Interviewer: The target is the glutamine-hydrolysing asparagine synthase of Parapedobacter: MMRMYEVKDRLVTSALFWWYRITNREEAAILQIKTDQLTYLATPDLLNLYRAAKQVEQAQVAGMFIEAGCALGGSAIAIGKAKAKQRAFRIYDAFGMIPAPSDKDEADVHARYDEIKAGKSKGLGGNTYYGYTENLQDVVTSNLAKYGIPIQDNNIRLIKGYFEDTLYITEPVALAHIDCDWYASVMSCLIQIEPNLSPGGKIIFDDYVEWSGCRNAVDEYFSDKDGYVFTRVGRKLHVSKTLR

The starting nanobody, numbered sequentially, is: QVQLQESGGGLVQAGGSLRLSCAASGRTDSLFFMGWYRQAPGKEREFVATITLSGRTGYADSVKGRFTISRDNAKNTVYLQMNSLKPEDTAVYYCAAGNLIRGLGARPDISEVDYWGQGTQVTVSS

The predicted pose of the binder on its target:
């Protein structure tokens, strides 16, 4: 059953989709991601993600793009469509059941995890929740290809596993989209990504407003850091490293 | 657009306490911080306190330990509890808000404040 928020979002998306098909083909392709039910992001947040990635690309910020937590690949498609063909893009996901939350996560996070673990979570539009999808990595690879950015031609890598085990960064990062809900996962990403973030680079946190785990990790990690600008863009947090 | 409405100002004797309130209305989902500035006659508007969306706070050195900023998320309202008031705390107090902050404990520059309240007078008599 479609929730009222999803009904309102679909109506807004339909009107913008027709307008954008006339005036902006790239952003019309981004709106198709919502029509194909490949993301939980609201339409404004998806467009803002694309635009942030495009801005980082146009500014020629050094480094790779990273997505930590990609679900069905909708946000990865948006980022992939924004980047230059040869810019490295690494997509990290469990591609399956998410890790258990920790003592650093609050009741909201634990309640959500219990729902998912019990098999009671519902997917977009009544479909299977993505965490229950067999071969999710292959699904995301196929979705990227359907949008004209096959991984073999576009310098894209999908890396399966928990972030503690897989996300080790030794190269510059220009953009990171962190879409993982739990404190430990967000902290694992930050410990690796932030030291490598280029001047003018951005980290976008999908869950800062909604989930205490993400919020607590970000606040703790950046509490003693200078040279960052914190901007609320719709329902998301953009953390920009200043130029030096 | 966001509107900010202050209340709670007034006259108090030195050593006394006041609690200021600021209610935000309108499109408050764009706000990352709310806070308080003050302006004494003939002086520039100066930073007093901030609180971010997550509840991180920052204070001017002159008010640390005496003033406490807090918020009620359900009411989109911030409070400034002012204790141990001194005559030099006499000023018009302005509620401030915006979508951007440079550092989680930083004080936003006046030019980075997007919205201002009308101000409320606080007078501390000796």

All structures and binding changes here are computational predictions, not observations.

The first mutant carries F32L and N99D. Binder Phe32 rests against target Tyr208, Phe230, Arg232 and Leu237, while binder Asn99 pairs backbones with that arginine. What is the impact on binding strength?

Designer: Predicted strength drops sharply, with no reliable pose. Leucine may underfill the ring's space, but either change could be responsible.

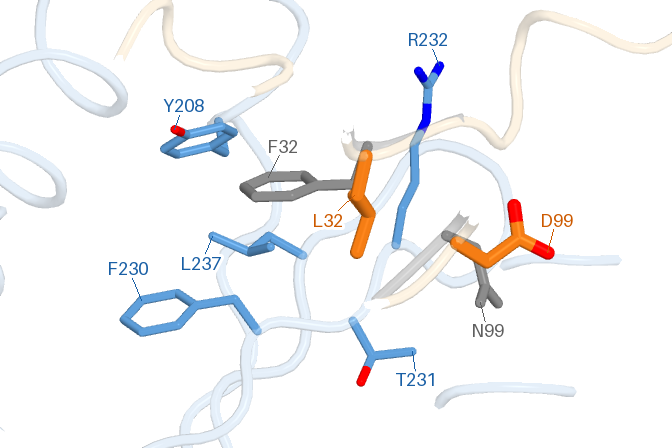
F32L and N99D are overlaid on the starting pose near target Tyr208, Phe230 and Arg232, with old side chains gray, new ones orange and target residues blue. Here and below, any dashes link polar atoms that lie close in one sampled model; a bond that most other predictions lack is treated as absent in the text.

Interviewer: In CDR1, Asp29 has a backbone hydrogen bond to target Arg232. Should I expect D29L to leave binding intact?

Designer: Expect it to become much worse. No convincing pose emerges. Although the bond involves backbone, aspartate may help shape the loop or complement the arginine's charge.

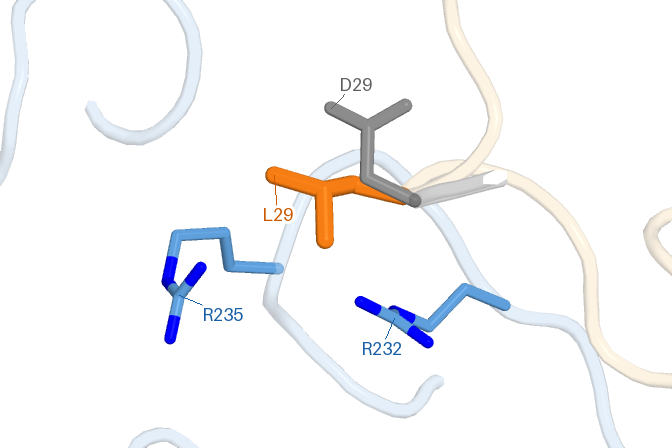
D29L is shown with target Arg232 and Arg235.

Interviewer: In CDR3, Ile101 pairs backbones with target Phe230, while binder Ile110 has no lasting contact. What happens to affinity with I101V and I110E?

Designer: Predicted affinity holds about steady, so the start remains the current lead. Valine keeps the hydrogen bond and also leans on target Phe230. Being beta-branched like isoleucine, it probably suits the same extended backbone.

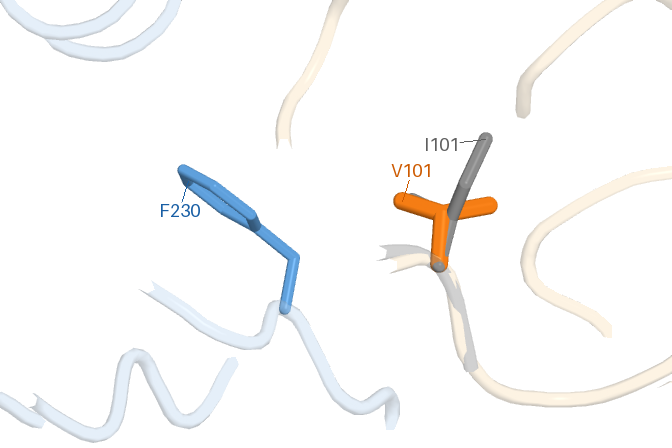
I101V is shown beside target Phe230.

Interviewer: How would binding shift with D29F and F32L, replacing the aspartate bonded to target Arg232 and the ring lying against it?

Designer: It is predicted to weaken, leaving the pose uncertain. The loss is smaller than with D29L alone, which the contacts do not explain.

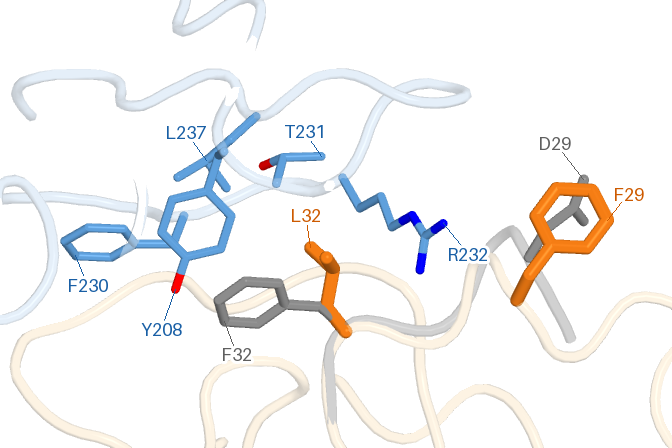
D29F and F32L are overlaid on the starting pose near target Phe230, Arg232 and Leu237.

Interviewer: Binder Thr28 grazes target Arg232, the backbone partner of binder Asn99. What impact do T28Y and N99E have?

Designer: Computed binding strength decreases greatly, without a dependable pose. Both mutants with an acid at 99 fare badly, so negative charge may be unwelcome there, though neither isolates it.

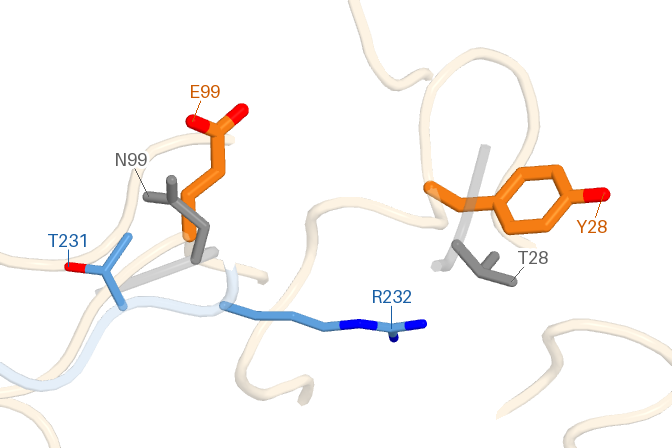
T28Y and N99E appear with target Thr231 and Arg232.

Interviewer: Leu53 in CDR2 touches target Tyr208, as binder Phe32 does. Would F32L with L53H preserve binding or alter it?

Designer: Alter it, much for the worse in the prediction, and the binder cannot be placed reliably. A smaller side chain and a more polar one may together erode the hydrophobic cover around that tyrosine.

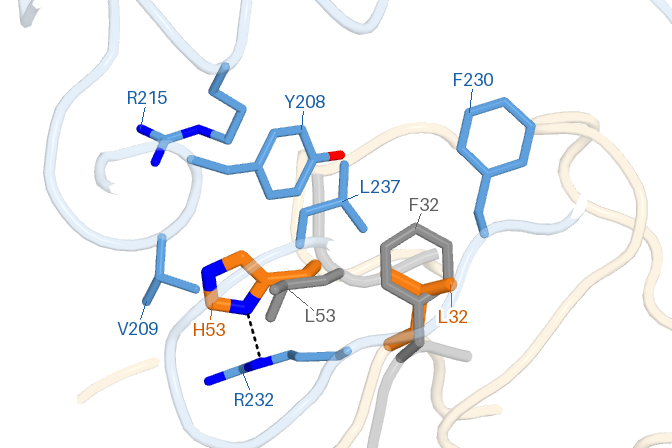
F32L and L53H appear with target Tyr208, Val209, Phe230 and Arg232.

Interviewer: Binder Asp29 bonds to target Arg232, and binder Leu100 lies against target Val229. What do D29R and L100I do to affinity?

Designer: Modelled affinity falls, and the pose is unresolved. Repulsion between arginines is plausible, but isoleucine could also contribute. All three mutants lacking Asp29 lose ground, suggesting aspartate itself matters.

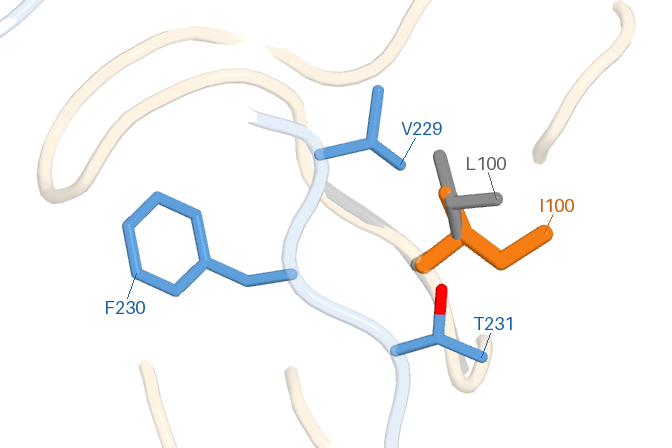
L100I is shown with target Val229, Phe230 and Thr231.

Interviewer: Binder Leu31 has a backbone hydrogen bond to target Arg232. Binder Ser54 hydrogen-bonds to target Tyr208 and Asp219 and touches Arg215. Which way would L31Y and S54Q move binding?

Designer: It is expected to weaken greatly, with no trustworthy pose. Both replacements are larger, so crowding at either site is possible.

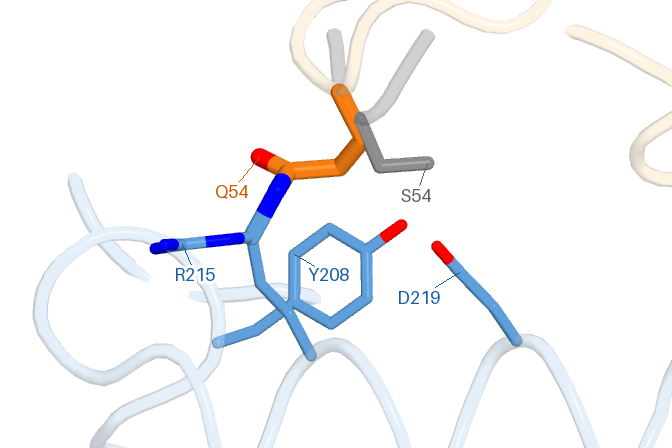
S54Q is shown among target Tyr208, Arg215 and Asp219.

Interviewer: S54I replaces that same serine, and L104V shortens a CDR3 leucine nestled against target Asp219, Phe222 and Phe230. What is their joint impact?

Designer: Predicted binding strength decreases steeply, and no clear pose remains. Isoleucine lacks serine's hydroxyl, and valine may not reach the aromatic rings; I cannot separate those effects.

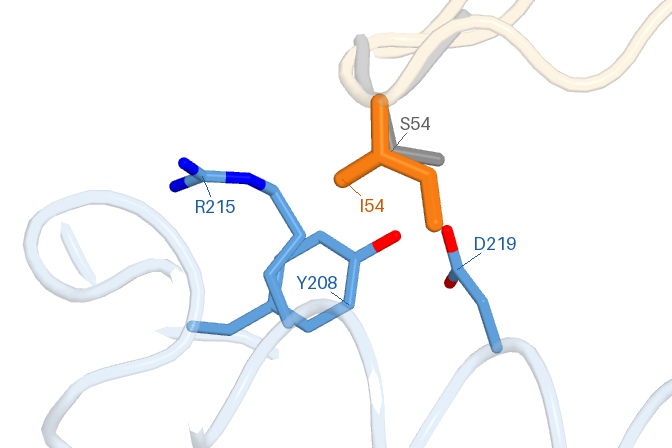
S54I is overlaid on the starting pose near target Tyr208, Arg215 and Asp219.

Interviewer: Should L104R alone, replacing the leucine against target Asp219 and those rings, leave binding intact?

Designer: No, predicted binding is far worse, without a settled pose. Despite the nearby aspartate, this spot probably needs leucine's nonpolar shape and makes burying a charge costly.

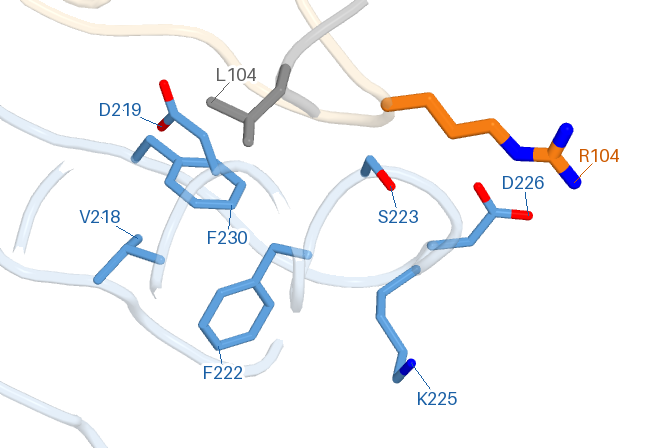
L104R is overlaid on the starting pose near target Val218, Asp219, Phe222 and Phe230.

Interviewer: What happens to affinity with I101P, at the residue pairing backbones with target Phe230?

Designer: Computed affinity falls a long way, and the placement is uncertain. Proline has no amide hydrogen and restricts the backbone, so it probably disrupts the strand pairing that isoleucine and valine allow.

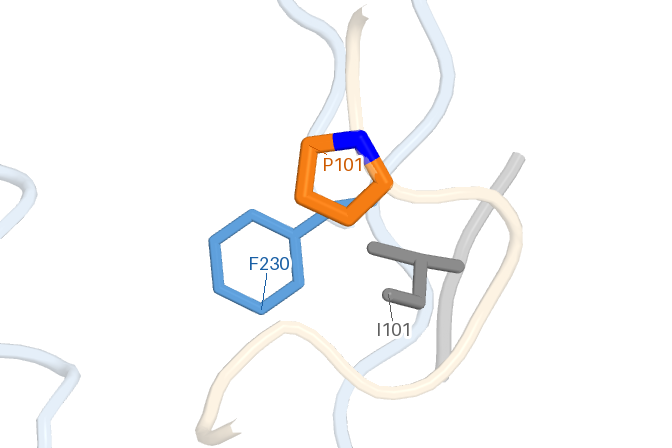
I101P is shown beside target Phe230.

Interviewer: Arg56 in CDR2 touches target Asp219 and forms a salt bridge with it. How would binding shift with R56K?

Designer: It is predicted to strengthen, making this the current lead. Lysine still touches the aspartate, but the salt bridge disappears. Its slimmer tip may fit better beside that helix, though the contacts do not explain the gain.

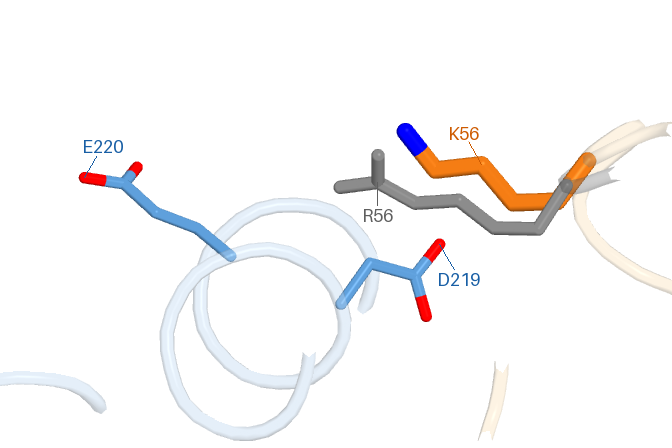
R56K appears with target Asp219 and Glu220.

Interviewer: With Lys56 carried forward, what is the impact of L53T, at the leucine touching target Tyr208?

Designer: Modelled binding strength decreases sharply, with no credible pose. Threonine is shorter and more polar, so it probably covers the ring poorly. The earlier histidine mutant also fits a need for a hydrophobic side chain.

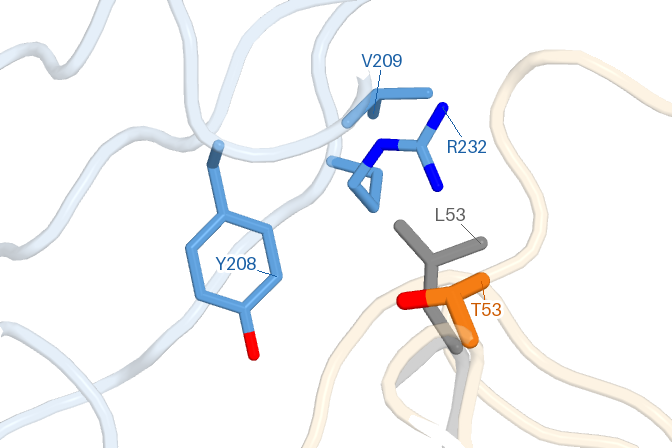
L53T appears with target Tyr208, Val209 and Arg232.

Interviewer: Binder Thr52 has no persistent contact, and binder Ile101 pairs with target Phe230. Should I expect T52I with I101V to alter binding?

Designer: Yes, for the better in the prediction, and both join Lys56 in the current lead. Val101 keeps the backbone bond and adds packing against target Phe230. Binder Ile52 makes no steady contact, and binder Ser54 loses its bond to target Tyr208. Since I101V was about neutral alongside I110E, Ile52 may help by shaping CDR2, but no mutant isolates it.

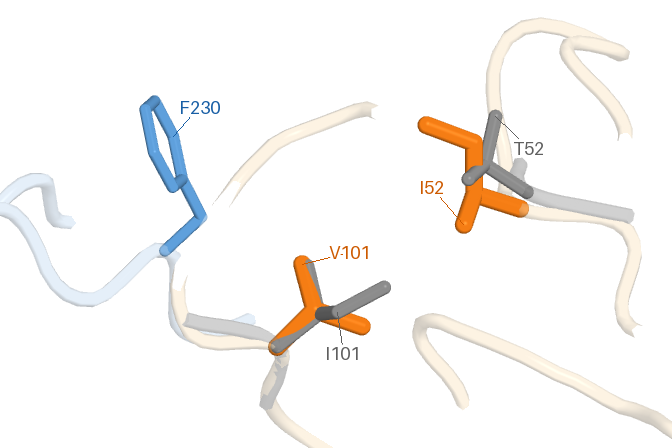
T52I and I101V are shown with target Phe230.

Interviewer: Binder Asn99 pairs backbones with target Arg232, and binder Leu100 now touches target Val229 and Thr231. What happens to affinity with N99L and L100R?

Designer: Predicted affinity rises, and the current lead takes both. Leu99 loses the backbone bond and only brushes target Phe230, Thr231 and Arg232. Binder Arg100 keeps just the Val229 contact, probably through its aliphatic stem.

Elsewhere in the binder, Lys56 gains a salt bridge to target Asp219, while Phe32 and Ser54 gain packing against target Thr231 and Tyr208, respectively. Binder Leu31 and Ser54 lose their bonds to target Arg232 and Asp219, and binder Arg102 leaves target Val229. The interface may be resettling as a whole, so neither change gets sole credit.

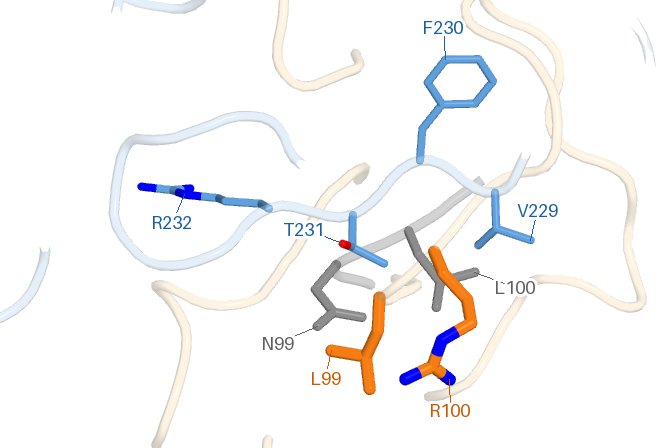
N99L and L100R appear along target Val229 through Arg232.

Interviewer: Binder Leu31 now only skims target Arg232, and binder Ser54 rests against target Tyr208 and Arg215. How would binding shift with L31I and S54I?

Designer: It is expected to weaken, so the current lead stands. Ile31 restores the backbone bond, Ile54 keeps serine's neighbours, and binder Arg100 gains contact with target Thr231. Those contacts do not explain the loss, although every mutant enlarging position 54 fares worse.

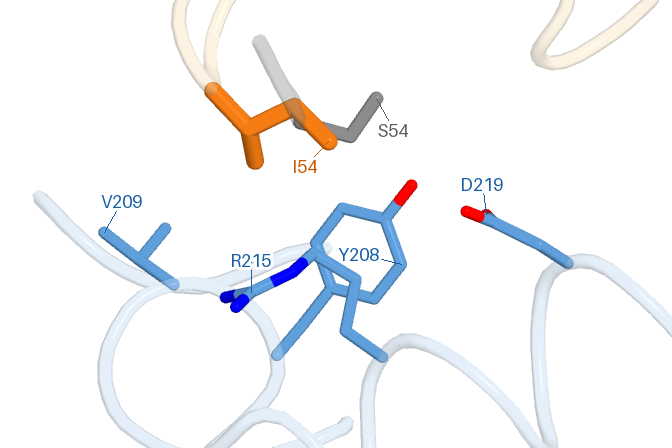
S54I is shown with target Tyr208, Val209, Arg215 and Asp219.

Interviewer: Which design ranks best overall?

Designer: The one carrying T52I, R56K, N99L, L100R and I101V. It is predicted to bind far better than the start, with a confidently modelled interface: QVQLQESGGGLVQAGGSLRLSCAASGRTDSLFFMGWYRQAPGKEREFVATIILSGKTGYADSVKGRFTISRDNAKNTVYLQMNSLKPEDTAVYYCAAGLRVRGLGARPDISEVDYWGQGTQVTVSS

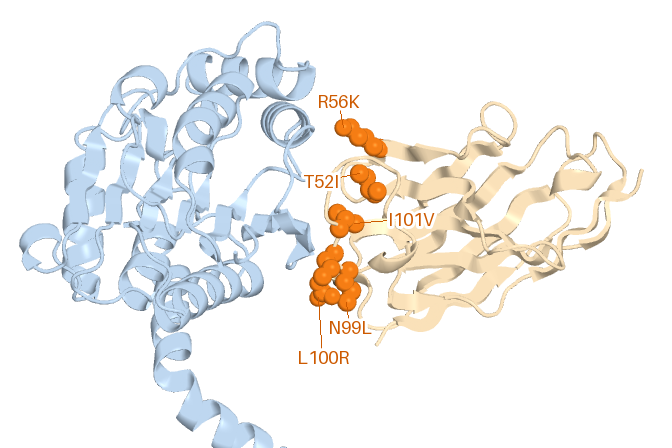
The final complex shows the target in pale blue and the binder in pale orange, with side chains that differ from the start as orange spheres.

Interviewer: What does this target want from a binder?

Designer: The predictions favor backbone pairing with the target strand at Phe230, surrounded by hydrophobic packing. On the binder, that means valine or isoleucine at 101, leucine at 104 against target Val218 and Phe230, and leucine at 53 against target Tyr208, Val209 and Arg232. Among polar residues, they favor binder Asp29 by target Arg232, and lysine over arginine at 56, facing target Asp219.

Less firmly, since the evidence comes from paired changes, they favor the binder's aromatic Phe32 against target Phe230 through Arg232 and Leu237. The same caution applies to the binder's small Ser54, its Ile52, and Leu99 together with Arg100.

They argue against proline at binder position 101, arginine at 104, polar residues at 53 and losing aspartate at 29, and more tentatively against acids at 99 or bulk at 54.